Tuning a minibinder against a phage head-tail joining protein

The target is a phage head-tail joining protein domain-containing protein from Aureliella helgolandensis, possibly just one domain of it: MPNAPALTLQKLLWRTLLKTRGVLVTYKATGFLIAELKVVFTRPGEDQVDMSDNFSLVSKQWDVLIDPATLVNPAGTPIEPELGHAITKIDGTVYRVQSGDGSRNCWRWSDGLQTWRRTHTVID

The starting binder has 86 residues: MKKYNKKAMKKIIKKIKKFKLKNLKKLLKKAKKKGASEDDIDVIKIAILVVKYASDKTMPLNDPSEQLVLEDVYKMIKKLKKKILN

Co-folded model of the target and the binder:
């Protein structure tokens, strides 16, 4: 069982991150859209990529932090990011969900407490 | 512009610890009394938990996004001290 201070700190960190750096997007899933989803765009972690000269591919790669409680189908059932999904900013920039560089899936948990889905994308 | 890495994380934690637990608790009490926003209260609570528990090996302070938030928290605490303690 994770200790209470760690859970509290994790909740506060992610809530604050969303409030300070959250961006509204439209999430396009298979067969439906989620409008006005609030997410955080970040770069892939330093420990994921230790490549000095593949900067053209890296410059288009973004990780998108998504609250699993907000990533739901119309029935309210949680869904996972999949190939074919897309995330669109208000300015029209499209981020397509892709397999991560060496990760197992299109996304991974943001932390050991499984707080947020870190979704791997590339700018279309 | 700075890379987010283990060294930078340790540095920002050290900066936050310099606020001292007693002073952060006083700031929290005064902020609540003055009706500070939930966001401001959250920021102070984060700083308190960092000062109390950042050395605990079970704390998950190892992701670039967490470092980014802690850098924001540091700046926000400095602002809150001026706003609330003026």
């Amino acid at each position: 069982m994770p200790n209470a201070p760690a859970l509290t700190l994790q909740k506060l960190l992610w809530r604050t991150l969303l409030k300070t750096r959250g961006v509204l997007v439209t999430y396009k899933a298979t067969g439906f859209l989620i409008a006005e989803l609030k997410v955080v765009f970040t770069r892939p972690g330093e420990d994921q990529v230790d490549m000095s000269d593949n900067f053209s591919l890296v410059s288009k790669q973004w990780d998108v932090l998504i609250d699993p409680a907000t990533l739901v189908n119309p029935a309210g059932t949680p869904i996972e990011p999949e190939l074919g999904h897309a995330i669109t900013k208000i300015d029209g920039t499209v981020y397509r969900v892709q397999s991560g560089d060496g990760s197992r899936n299109c996304w991974r948990w943001s932390d050991g407490l499984q707080t947020w889905r870190r979704t791997h994308t590339v700018i279309d | 512009m700075k890379k987010y890495n283990k060294k930078a994380m340790k540095k920002i934690i050290k900066k936050i610890k310099k606020f001292k637990l007693k002073n952060l608790k006083k700031l929290l009490k005064k902020a609540k009394k003055k009706g500070a926003s939930e966001d401001d209260i959250d920021v102070i609570k984060i700083a308190i938990l960092v000062v109390k528990y950042a050395s605990d090996k079970t704390m998950p302070l190892n992701d670039p996004s967490e470092q980014l938030v802690l850098e924001d928290v540091y700046k926000m605490i400095k602002k809150l001290k001026k706003k609330i303690l003026n």

The site centres on a target helical stretch from P5 to R21, which offers the greasy L9, L12, L13 and L17 and the positive R15, K19 and R21. Nearby loops and strands supply T42, D111, W116 and R118. The binder meets it with helix 3, helix 4 and the loop between them.

All structures and binding effects here come from computation, not experiment. Each mutant is made from, and compared with, the best design so far, called the template. Mutations are always in the binder.

Problem: What is the expected affinity change for Y53V, S65V and D72E together?

Solution: None to speak of. In helix 3, V53 keeps target P5 and adds A6 and L9. In helix 4, V65 trades target W14 for T42, and E72 loses the salt bridge to target R21. Gains and losses may cancel, and the template stays.

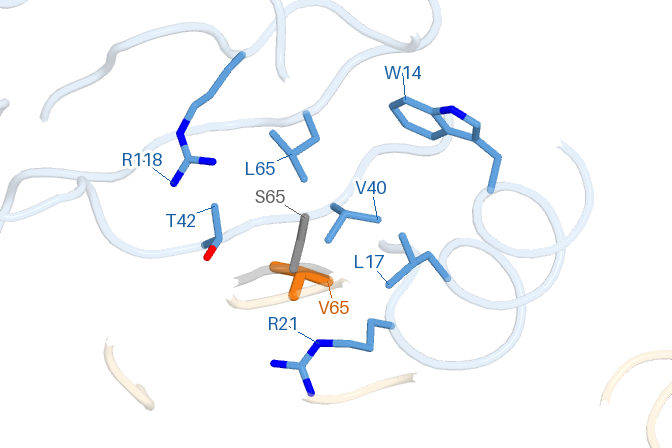
S65V near target W14, L17 and T42, with the old side chain gray, the new one orange and target residues blue. Here and below, any dashes link polar atoms that lie close in one sampled model; some don't hold up in repeat predictions, and the text doesn't count them.

Problem: Should the E38F, V69P mutant bind worse than the template?

Solution: Yes, it is predicted to. F38, in helix 3, gives up a salt bridge to target R15. P69, in helix 4, loses target T16, and the binder shifts, breaking its D63 bridge to target R118. Proline may distort the helix, though neither mutation is tested alone.

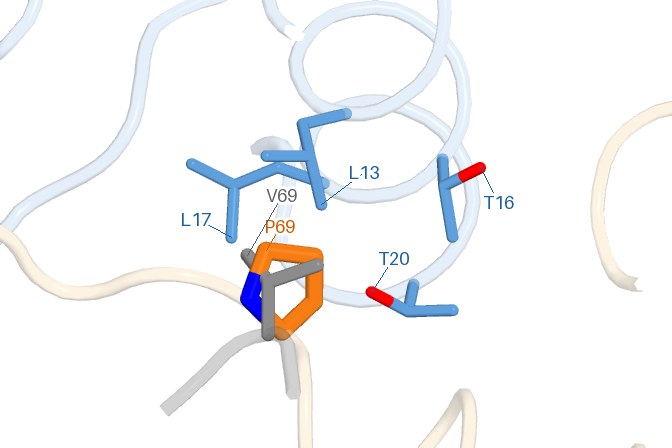
V69P with target L13, T16, L17 and T20.

Problem: Would you expect V69I to loosen the binder's hold?

Solution: No, the modelled hold is about the same. Isoleucine, branched like valine, still rests against target L13, T16 and L17 and also reaches T20. The extra carbon appears to fit without helping, so valine remains.

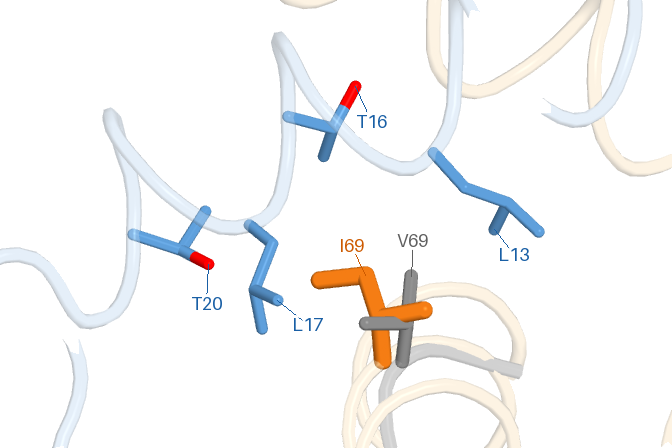
V69I beside target L13, T16, L17 and T20.

Problem: How is affinity expected to change with M1Q, S65A and K81I?

Solution: It rises in the prediction, and all three enter the template. Position 65 leaves target W14 and L17 for W116. Alanine favors helices and may sit well against that ring, but the credit cannot be separated, although Q1 only grazes target E46 and position 81, in helix 4, has no lasting target contact.

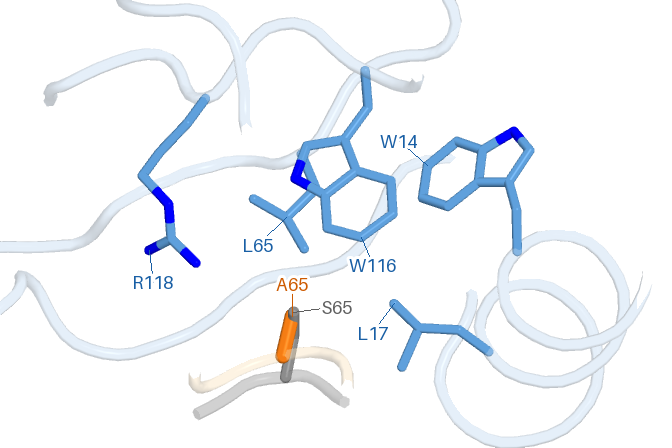
S65A among target W14, L17 and W116.

Problem: Is the K3R, T58L, V69F mutant likely to bind worse?

Solution: Yes, far worse by prediction, and no reliable bound arrangement emerges. In the template, K3 brushes target E46, T58 hydrogen-bonds to target N3, and V69 nestles against the target helix. Leucine cannot supply that side-chain hydrogen bond and phenylalanine may be too bulky, but the cause is unresolved.

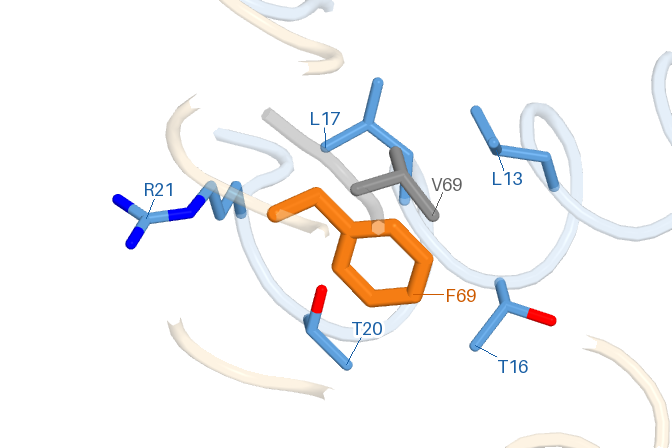
V69F with target L13, T16, L17, T20 and R21.

Problem: Would P64N weaken the binder's grip?

Solution: No, it tightens the computed grip and is carried forward. Proline, at the start of helix 4, has no stable target contact. Asparagine hydrogen-bonds to target T42, R118 and the backbone of R43. Its amide can both donate and accept hydrogen bonds, which probably suits this polar patch.

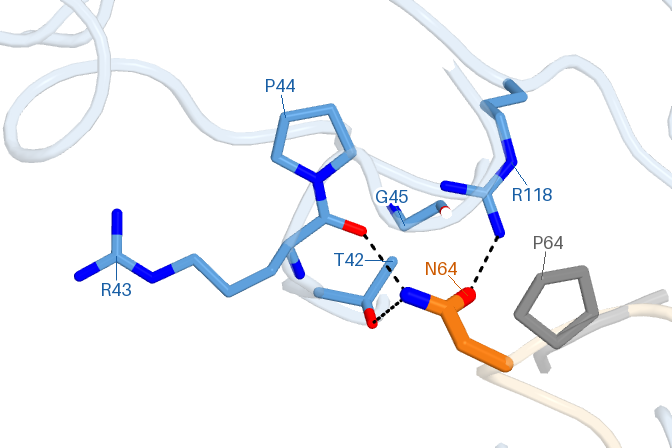
P64N facing target T42, R43 and R118.

Problem: What affinity change do you expect from L70F?

Solution: A large predicted decrease. Both side chains touch target L13 from helix 4, but the binder's L61 now loses target L9. The larger ring may disturb the neighboring packing.

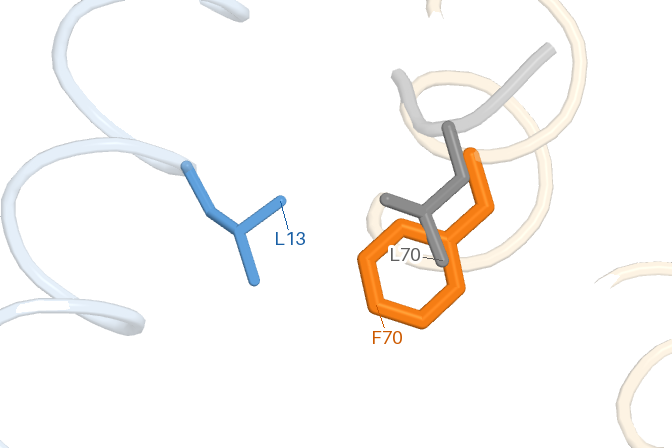
L70F next to target L13.

Problem: Should Y53F with N62Y bind less well than the template?

Solution: Yes, the prediction is much worse. F53 still lies on target P5, and in the loop Y62 meets target D111, where asparagine had no regular partner. These contacts do not explain the drop.

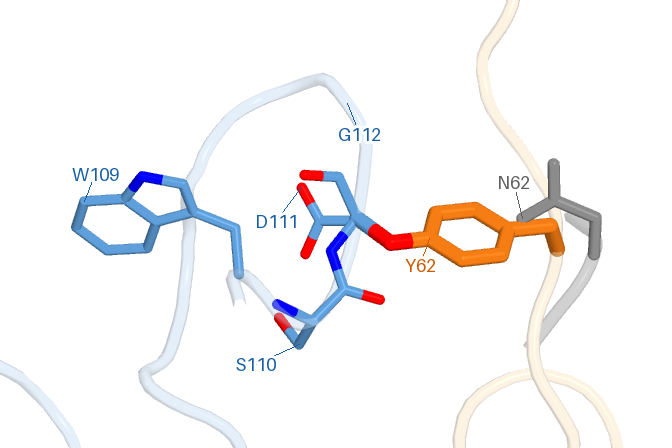
N62Y by target S110, D111 and G112.

Problem: Do you expect N5S and L61I to loosen the hold?

Solution: Yes, the modelled hold loosens. Position 5, in helix 1, stays clear of the target, while I61 in the loop touches target L9 as leucine does. Side-chain shape may matter at 61, though the contacts show no cause.

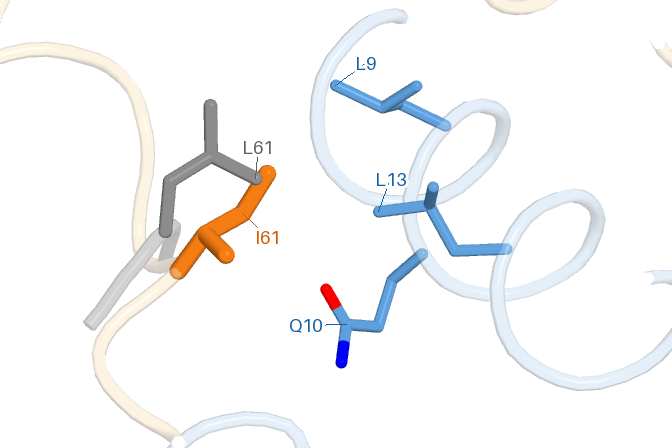
L61I with target L9, Q10 and L13.

Problem: What is the expected effect of V43L, L49F and N64H on affinity?

Solution: A steep predicted fall. In helix 3, position 43 still only skims target T16, while F49 adds target P5 and L12 to T8 and L9. H64 loses all of asparagine's hydrogen bonds to the target, a plausible cost, although crowding in helix 3 could also contribute.

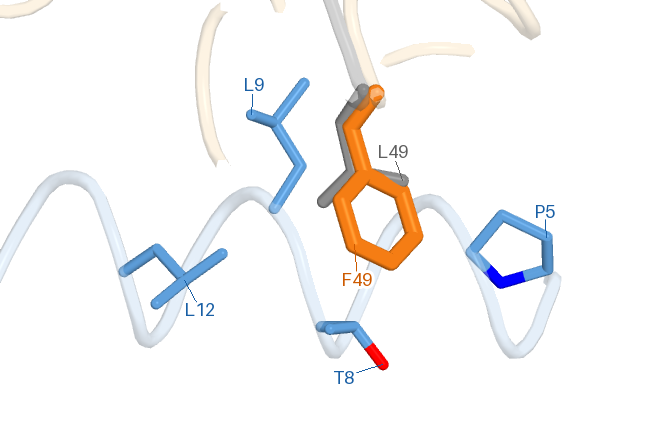
L49F against target P5, T8, L9 and L12.

Problem: Ought the E38P mutant to bind worse than the template?

Solution: No, about the same is predicted, and the template stands. The salt bridge from 38 to target R15 disappears and so seems dispensable, perhaps because the binder's D42 also pairs with R15. This points to V69P as the likelier problem in the E38F, V69P mutant.

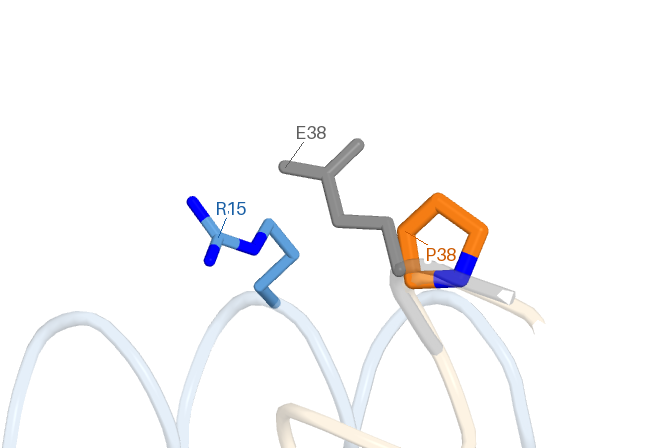
E38P near target R15.

Problem: Would you expect E38S, E66A and V69L to weaken the hold?

Solution: Yes, the computed hold is far weaker. S38 drops the R15 bridge, and L69 keeps valine's target partners. In helix 4, A66 loses a hydrogen bond to target Q10 and packing against W116. The binder shifts, and its loop loses contacts with target A6 and L9. Either the emptied position 66 or leucine's different shape could be responsible.

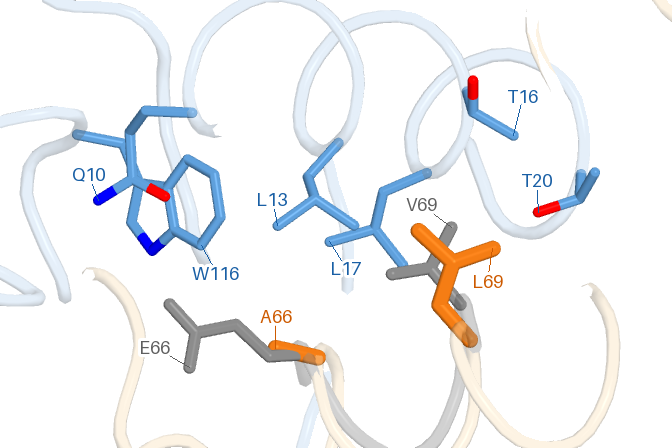
V69L and E66A with target Q10, L13, T16, L17 and W116.

Problem: Which way should affinity move with N64H and D72P?

Solution: Sharply down, as predicted. H64 merely brushes target T42, without asparagine's hydrogen bonds. P72 forfeits a hydrogen bond to target T20 and the salt bridge to R21, and may bend helix 4. The binder shifts, plausibly because two polar anchors go at once.

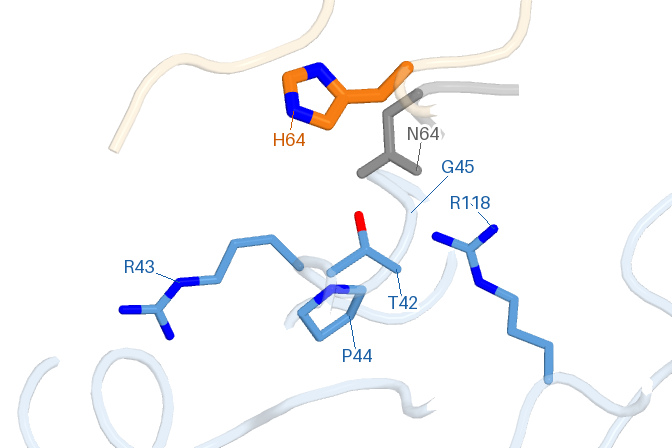
N64H beside target T42, R43 and R118.

Problem: Should the K2L, M59W, D63A mutant bind worse?

Solution: Yes, far worse in the model. Position 2 makes no lasting target contact. In the loop, W59 keeps target L9 but exchanges P5 and A6 for L13. A63 cannot form a salt bridge with target R118, and the binder's N64 loses its bond to R118 too. Either loop mutation could account for the damage.

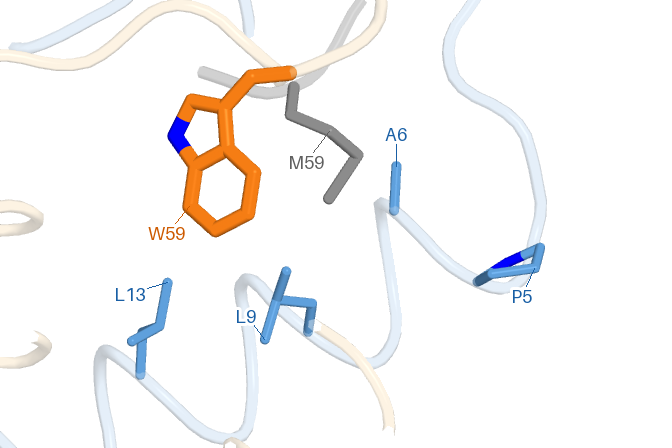
M59W over target P5, A6, L9 and L13.

Problem: Would N5S, V43L and L49F loosen the grip?

Solution: Yes, the predicted grip is much looser. S5 just reaches target E46, L43 skims T16, and F49 again spreads onto P5 and L12. With N64 retained this time, suspicion falls on the two larger helix 3 residues, though the contacts reveal no fault.

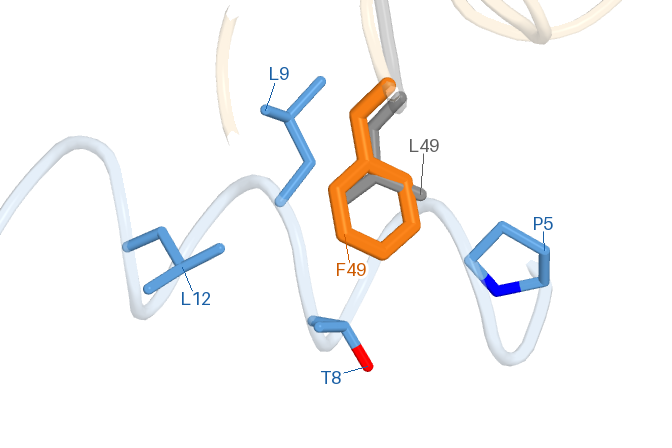
L49F with target P5, T8, L9 and L12.

Problem: What is the expected affinity change for L61F?

Solution: A predicted decrease. F61 keeps target L9, and the binder's I46 and P60 now touch it too, so more contact need not mean a better fit. Together with the L61I mutant, this suggests that leucine's shape suits the spot.

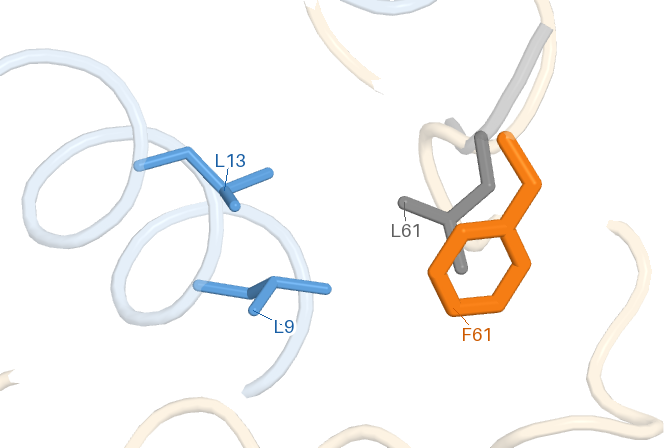
L61F alongside target L9 and L13.

Problem: Should A8K with E66H bind worse than the template?

Solution: No, it is predicted to bind better and becomes the template. Position 8, in helix 1, stays off the target. H66 preserves the bond to target Q10 and the packing on W116 while removing a negative charge near target D111, and the binder's D63 also settles against W116. Easing repulsion while keeping those contacts is a plausible reason, though A8K may contribute.

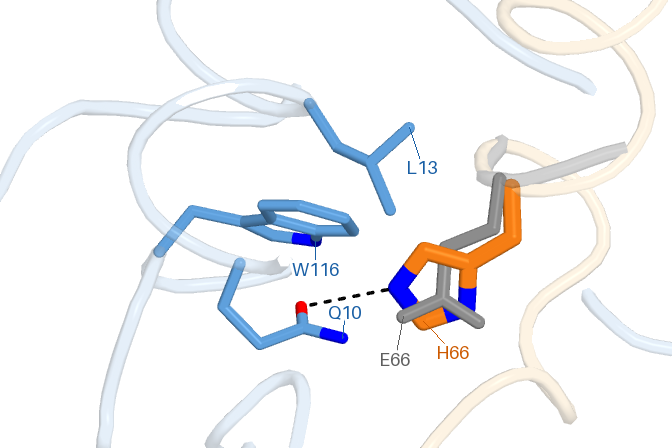
E66H with target Q10, L13 and W116.

Problem: Would you expect N5K to loosen the hold?

Solution: No, the modelled hold is essentially unchanged. Lysine reaches target G45, E46 and D47, where asparagine has no firm contact. The charges are complementary, but the touch is probably too light to matter, and N5 stays.

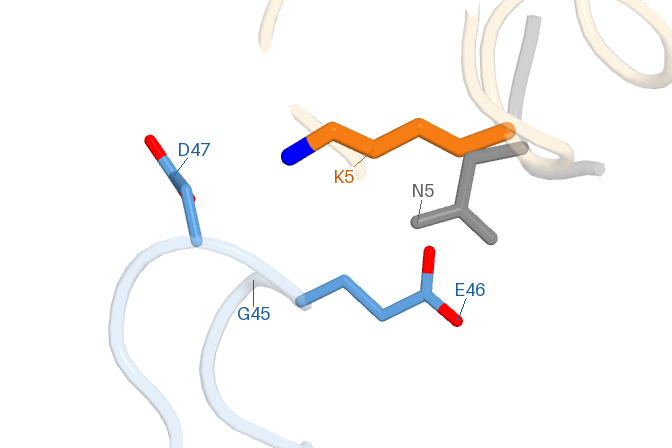
N5K near target G45, E46 and D47.

The best design carries M1Q, A8K, P64N, S65A, E66H and K81I and is predicted to bind far better than the start: QKKYNKKKMKKIIKKIKKFKLKNLKKLLKKAKKKGASEDDIDVIKIAILVVKYASDKTMPLNDNAHQLVLEDVYKMIKKLIKKILN

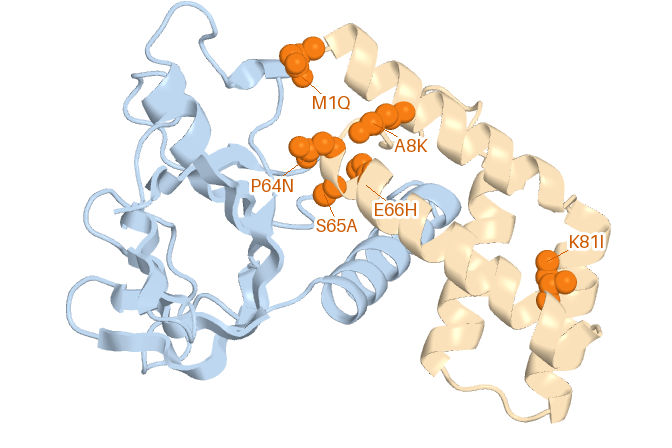
The final complex, with the target pale blue, the binder pale orange and side chains that differ from the start as orange spheres.

The predictions favor closely fitting hydrophobic side chains along the target helix: binder I46, L49, M59, L61, L70 and valine or isoleucine at 69. Every mutant with a new aromatic ring at 49, 59, 61, 69 or 70 fares worse, though only 61 and 70 are tested alone. Prolines at 69 and 72 also appear only in weaker mutants.

Around that core, the predictions favor retaining binder D39, D42, D63 and D72 opposite target K19, R15, R118 and R21, while the charge at 38 is optional. The clearest single gain is asparagine at 64, bonding to the target's R43 backbone and R118, a role histidine does not fill. Beside it, the favored design places a small alanine at 65 against target W116 and a histidine at 66 that holds Q10 and W116 without bringing a negative charge close to D111.